# Questions for a Designed Binder and Its Response Regulator

The target is a response regulator from an unclassified Sphingomonas; the sequence may be one domain of it.

Target sequence: MHALIIENQFLIATHVEDCLRDLRYKSFDVVETQEASIAAAEEHCPDLITADHKLALGTGVDAIHAICADRNIPFVLITCYPKEVERELPDAKILAKPISSDALSDAVREAVAAVGKTSGSQHADI

Starting binder, a 65-residue minibinder: NPYRSARELVDDIGRELLEEDRELGELYVEYFGESDVDPLSVDEAEDVIEKFIRLYYRWQRARAQ

Structure prediction before any mutation:
Amino acid sequence: MHALIIENQFLIATHVEDCLRDLRYKSFDVVETQEASIAAAEEHCPDLITADHKLALGTGVDAIHAICADRNIPFVLITCYPKEVERELPDAKILAKPISSDALSDAVREAVAAVGKTSGSQHADI
Amino acid sequence: NPYRSARELVDDIGRELLEEDRELGELYVEYFGESDVDPLSVDEAEDVIEKFIRLYYRWQRARAQ
Repeated sequence: MHALIIENQFLIATHVEDCLRDLRYKSFDVVETQEASIAAAEEHCPDLITADHKLALGTGVDAIHAICADRNIPFVLITCYPKEVERELPDAKILAKPISSDALSDAVREAVAAVGKTSGSQHADI
Repeated sequence: NPYRSARELVDDIGRELLEEDRELGELYVEYFGESDVDPLSVDEAEDVIEKFIRLYYRWQRARAQ
């Protein structure tokens, strides 16, 4: 399975990647900006997106909305400020930094199950 | 273990790392310092910290080559 990791800190992105390898993701794109994330998703449509909420330009939410406008891709937002993000996006799957493998596994399973239960564009809005 | 919370553990280790290896300590504080660790048990926090430090030294060895 292919994952897209939207994170501007290389070591943190490597930690997320290693956690996802334990969940059977074996192919990865790591990008730092909204523009790069859109381009990467167009070249290799991911099976999962993980996104830092705060990016150098824009937010992980804006990147996910752009990528998922016409596709149902499960996603997890990762943030140092989960309460702030929850107020903005109460239906999104949000993980606090630092992540554990167990917390990420639960979040990914829930995000994938949510896509499997609904059809159409409703998941682009969570 | 001497820690009552994951936040205590995270903060103590950060102080030690800043003293022993400034580059690692600064990266650690960036990832852990402002994070909400209260949902984690002390054991979970130890596991995440150990993996992060291991990844750092692997990264450092790769850069030195």

No laboratory binding data appear here: every structure and every effect described is a computed prediction.

## Aromatic positions on helices 2 and 3

What happens when two of the binder's aromatic residues are replaced together, Y31→I on helix 2 + W59→F on helix 3?

Computed binding goes down, so the starting design remains the parent sequence. Neither version has a reliably predicted placement on the target, so no contact can be named as lost. Y31→I removes both an aromatic ring and a hydroxyl, while W59→F keeps a ring but a smaller one. Because the mutations come together, the drop cannot be assigned to either.

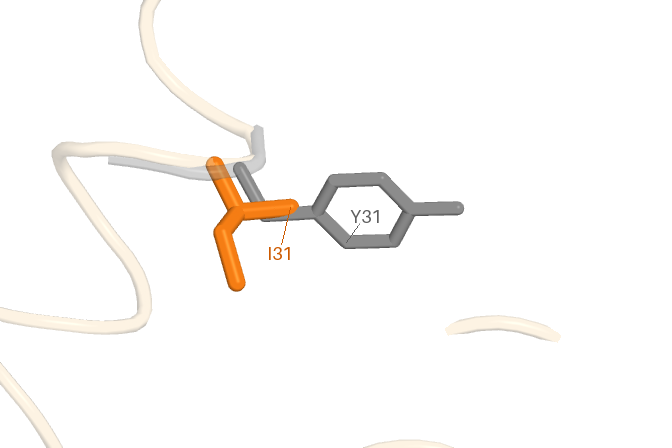
Y31→I, with the old binder laid onto the new pose: old side chain gray, new one orange, target residues blue, though none is close enough to be drawn. In every panel, a dashed line is a polar contact in that particular model; the text counts only contacts that most of the models share.

And if position 31 changes alone, with Y31→M putting a flexible, nonpolar side chain there?

Again computed binding goes down, and the parent sequence keeps its tyrosine. This time the effect belongs to one mutation. Methionine can still fill greasy space, but it has no aromatic ring and no hydroxyl, and the loss of one or both may be what costs the variant. That is an inference from chemistry alone, since the placement is still too uncertain to show contacts.

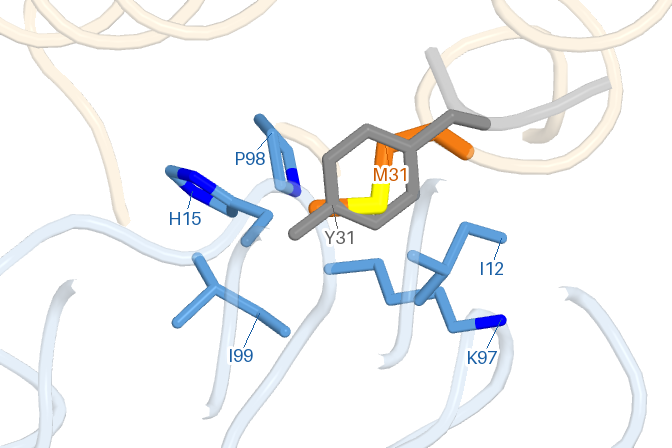
Y31→M, drawn with target residues I12, H15, K97, P98 and I99.

## The loop after helix 2 and the middle of helix 3

S35 sits in the binder's loop just after helix 2. How does the larger, polar side chain of S35→Q fare there?

Computed binding goes down, and S35 stays. Without a dependable placement before or after, the contacts cannot say why. Size is one possible reason: glutamine is much bulkier than serine and may fit poorly if the space is tight.

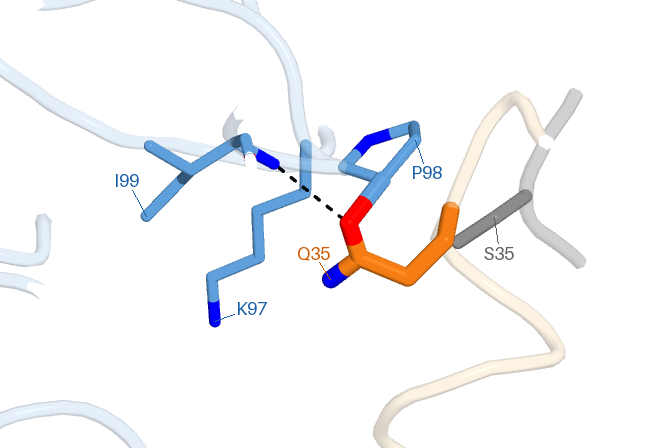
S35→Q, with the old binder laid onto the new pose, drawn with target residues K97, P98 and I99.

What does reversing a charge on helix 3 do, with K51→E?

Computed binding goes up, and K51→E joins the parent sequence. The binder now has a predicted placement in which E51 hydrogen-bonds to the target's S101, both to its side chain and to its backbone. What K51 did before is unknown, because its placement was unreliable. A plausible reading is that a compact acidic group suits this polar spot better than a long, positively charged chain.

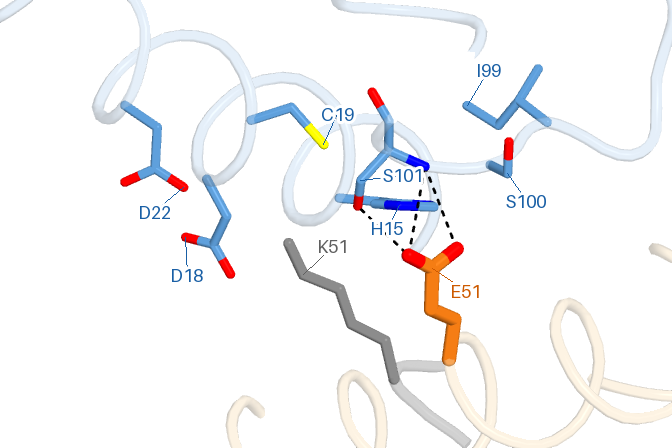
K51→E, drawn with target residues H15, D18, C19, D22, I99, S100 and S101.

## Position 34 and its neighbors across the interface

Can two side chains be reshaped without changing their character, E34→D at the end of helix 2 + L55→I on helix 3?

Computed binding stays about the same, and neither mutation is kept. E34 lightly touches C80 and K97 on the target; the shorter D34 reaches only C80. Meanwhile L55 packs against H15, and I55 spreads its contact over L11, T14 and H15. Elsewhere, the binder's F52 loses its packing on I12. Gains and losses may offset one another, but the pair does not show how much each counts.

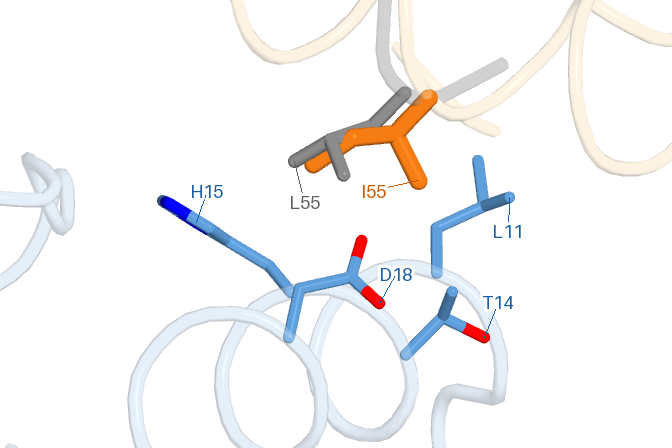
L55→I, drawn with target residues L11, T14, H15 and D18.

What if position 34 has its charge reversed instead, by E34→R alone?

Computed binding hardly moves, and E34 stays in the parent sequence. R34 keeps a slight contact with C80 but loses the one with K97. Two positive charges have little reason to sit together, which may explain that loss. Since E34 is only grazing the target at this stage, there is little to lose.

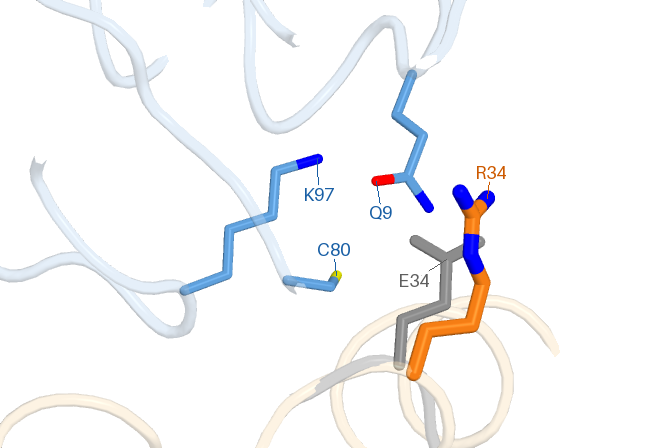
E34→R, drawn with target residues Q9, C80 and K97.

Now a ring replaces the acid and a charge disappears from helix 3: how does E34→F + R58→N perform?

Computed binding goes down, and the parent sequence is unchanged. F34 lightly touches C80 and Y81, no longer K97. On helix 3, R58 forms a salt bridge with the target's D18, whereas N58 makes no steady contact. The binder also loses E51's hydrogen bond to the backbone of S101 and F52's packing on I12. Asparagine has no charge to offer D18, a likely part of the cost, though the two mutations are not separated.

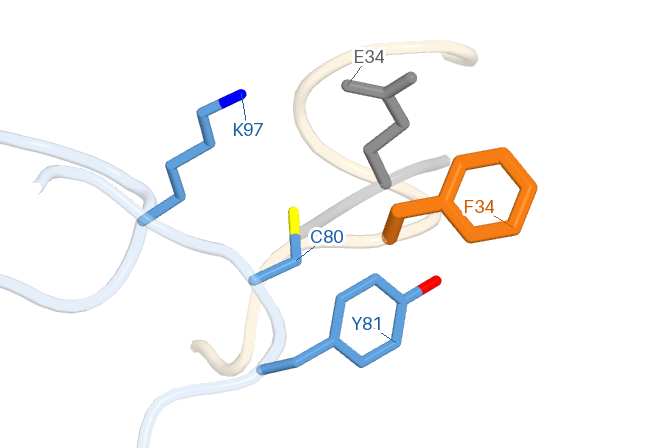
E34→F, drawn with target residues C80, Y81 and K97.

## The helix 3 face and the outer surface

What do three changes along helix 3 do together, V48→I + F52→Y + L55→T?

Computed binding goes up, and all three enter the parent sequence. V48 packs on P98, and the slightly larger I48 also reaches S100. F52 packs on L11 and I12; Y52 keeps only L11. L55 packs on H15, while T55 touches L11, T14 and H15. L27 on helix 2 gains packing on F10, as W59 loses its contact with L11. The broader contacts at 48 and 55 may help, but no single mutation can take the credit.

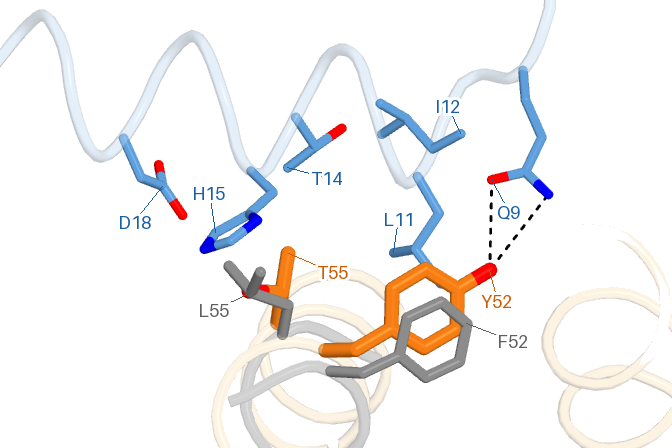
L55→T and F52→Y, drawn with target residues Q9, L11, I12, T14, H15 and D18.

Do residues that never settle against the target matter, as in E19→R on helix 1 + Q60→K on helix 3?

Computed binding goes up, and both mutations are carried forward. Neither position holds a steady target contact before or after, so the contacts do not explain the gain. Both changes make the binder more positive, but whether that is the cause remains open.

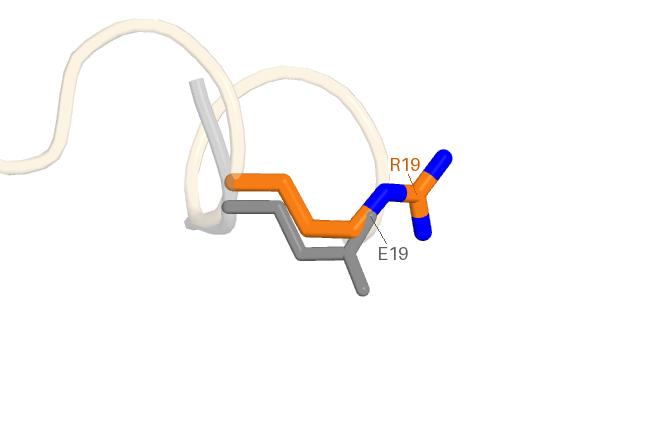
E19→R, with no target residue close enough to be drawn.

## Helices 2 and 3 side by side

What follows from two modest swaps, E34→D on helix 2 + I48→L on helix 3?

Computed binding goes down a long way, and the parent sequence keeps E34 and I48. In that parent, E34 now packs on C80 and forms a salt bridge with K97. D34 keeps the salt bridge but lies near the target's D52, a like charge. L48 still packs on P98 and S100 but no longer on I99. Y52 trades its hydrogen bond to Q9 for packing on I12, and while L27 loses Q9, E30 gains it. Repulsion from D52 may contribute, but these changes seem small for so large a fall.

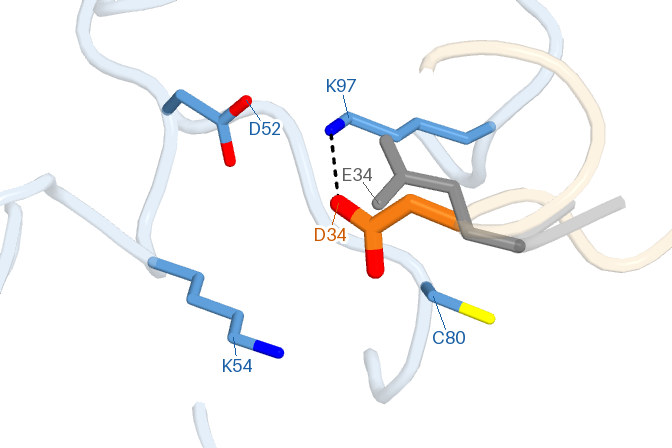
E34→D, drawn with target residues D52, K54, C80 and K97.

How does the binder take three changes at once, F32→I + E34→D on helix 2 and E51→Q on helix 3?

Computed binding drops sharply, and none of the three is kept. The reliable placement itself disappears. Before, F32 packs on P98, E34 pairs with K97 and packs on C80, and E51 hydrogen-bonds to H15 and to both the side chain and backbone of S101. The variant removes a ring, shortens one acid and neutralizes another. Any of these could weaken the interface, and the result does not say which matters most.

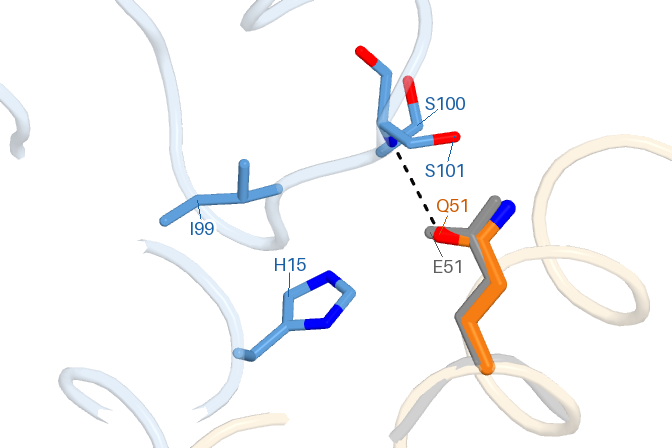
E51→Q, drawn with target residues H15, I99, S100 and S101.

And three changes at neighboring contact points, E30→F + Y31→M on helix 2 and Y56→F on helix 3?

Computed binding falls far, leaving the parent sequence as it was. Y31 packs on I12, K97 and P98 and hydrogen-bonds to the backbone of I99; M31 packs only on L11 and I12. F30 grazes Q9 much as E30 does, and F56 has a weaker hold on L11 than Y56. L27 loses its packing on Q9 and its backbone's hydrogen bond there, and E34 loses its salt bridge with K97. Y52 does gain H15 and a hydrogen bond to the backbone of I99. Methionine cannot replace tyrosine's hydroxyl, which fits the earlier drop when Y31→M was tried alone, but the shares of the other two stay unknown.

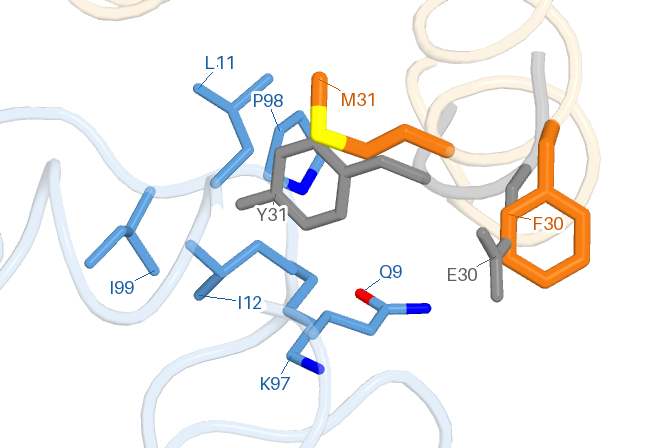
Y31→M and E30→F, drawn with target residues Q9, L11, I12, K97, P98 and I99.

## The chain start and the far part of helix 3

What do two changes toward the ends of the chain bring, N1→S + A62→R?

Computed binding goes up, and both become part of the parent sequence. Position 1 has no steady target contact either way. A62 has none either, but R62 lightly touches T14 and D18. A positive side chain near the negative D18 is a reasonable source of some benefit, though the pair does not isolate it.

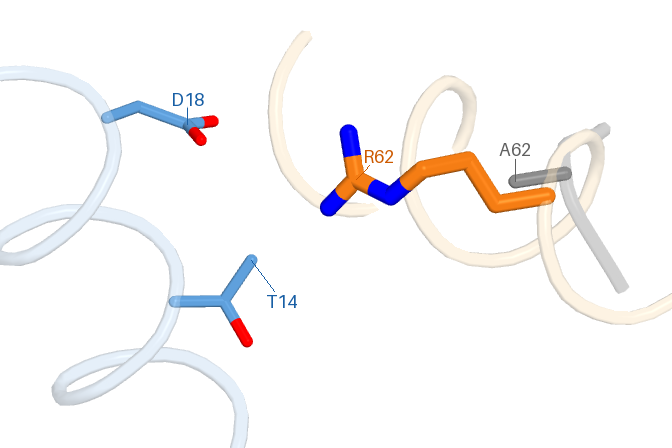
A62→R, drawn with target residues T14 and D18.

Would another arginine on helix 3 work the same way, in Y52→F + T55→R?

Computed binding goes down steeply, so Y52 and T55 remain. R55 does form a salt bridge with D18 and still packs on H15, but it gives up L11 and T14. F52 keeps its packing on L11. Other contacts shift: L27 and W59 gain L11, and D36 gains a backbone-to-backbone hydrogen bond with K97, while I48 loses I99 and S100 and E34 loses C80. One inference is that a long, charged chain is too bulky for position 55, so the new salt bridge does not pay for what is displaced.

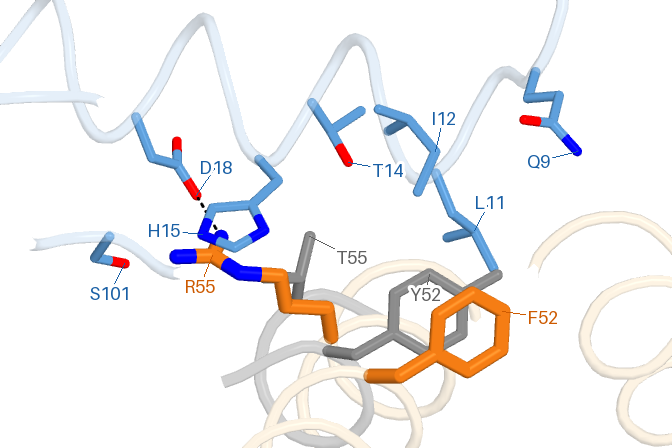
T55→R and Y52→F, drawn with target residues Q9, L11, I12, T14, H15, D18 and S101.

## Position 51 and the outward-facing side chains

If the acid at position 51 is kept but shortened, as E51→D, what changes?

Computed binding goes down, and E51 stays. E51 hydrogen-bonds to H15 and to the side chain and backbone of S101, and packs on S100. D51 only brushes S101. The charge is the same, so the shorter reach is the likely reason, and here a single mutation carries the whole effect.

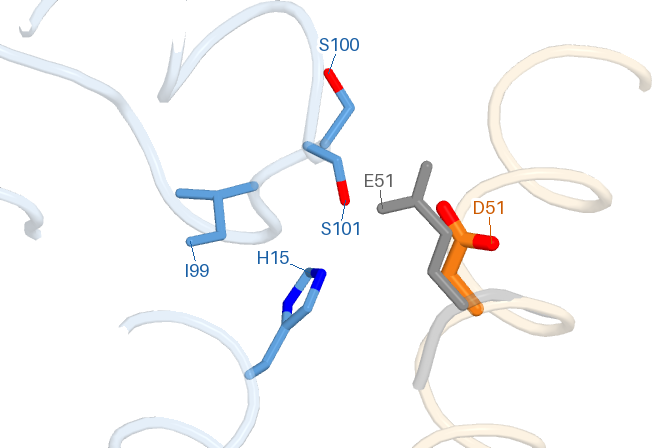
E51→D, drawn with target residues H15, I99, S100 and S101.

What about three positions turned away from the target, Y28→F on helix 2 with E50→D + Y57→E on helix 3?

Computed binding goes up, and all three join the parent sequence. None makes a steady target contact before or after. L27 gains packing on L11 and E34 loses C80, shifts too small to explain the gain with any certainty.

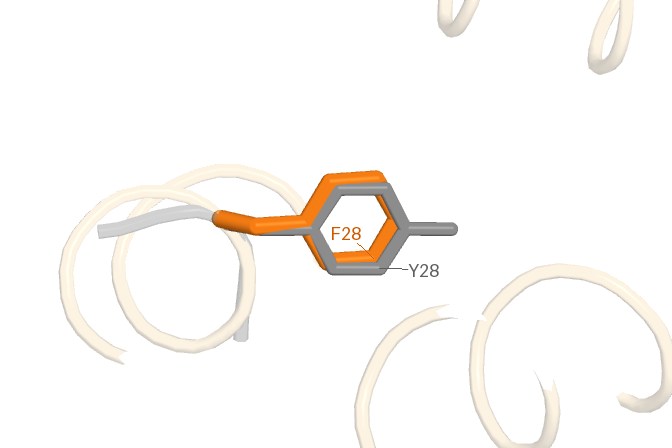
Y28→F, with no target residue close enough to be drawn.

This last parent sequence is the best design overall, with computed binding far above the starting design's and a confidently predicted interface.

Final binder: SPYRSARELVDDIGRELLREDRELGELFVEYFGESDVDPLSVDEAEDIIDEYIRTYERWKRRRAQ

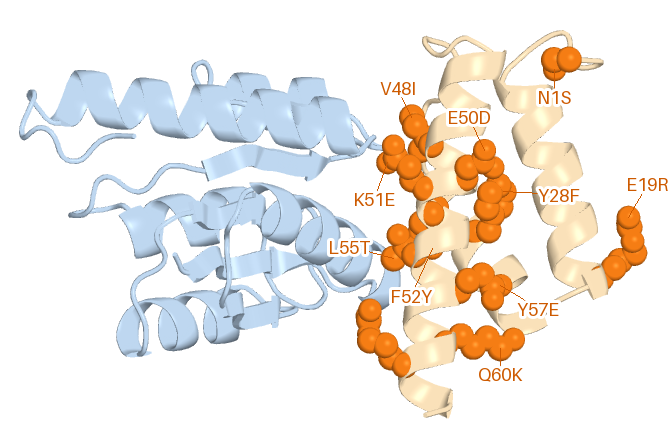
The whole final complex, target pale blue and binder pale orange, with side chains that differ from the start shown as orange spheres.

## What this target wants from a binder

Which positions carry the interface? In the final model, helix 2 and the loop after it cover the target's P98 region, with Y31, F32, S35, V37 and L40 all packing there. Helix 3 runs along L11, T14, H15 and D18 through Y52, T55, Y56 and R58, while I48 and E51 meet the stretch from P98 to S101. L27 and W59 pack on F10.

What does each need? The clearest lessons come from mutations tested alone. Position 51 favors glutamate: lysine and the shorter aspartate both score lower. Position 31 favors tyrosine over methionine, and position 35 favors serine over glutamine. With less certainty, because other mutations came along, the predictions favor isoleucine at 48, a small threonine at 55, and a positive charge at 58 to face D18.

What is best avoided? The predictions speak against losing the ring and hydroxyl at 31 and against shortening the acid at 51. They also give reason for caution about a long charged chain at 55, even one that finds a partner in D18. Position 34 is unsettled: arginine alone changes little, and aspartate appears in both neutral and very poor combinations. Finally, some gains come with mutations that touch nothing on the target, so contacts alone do not tell the whole story.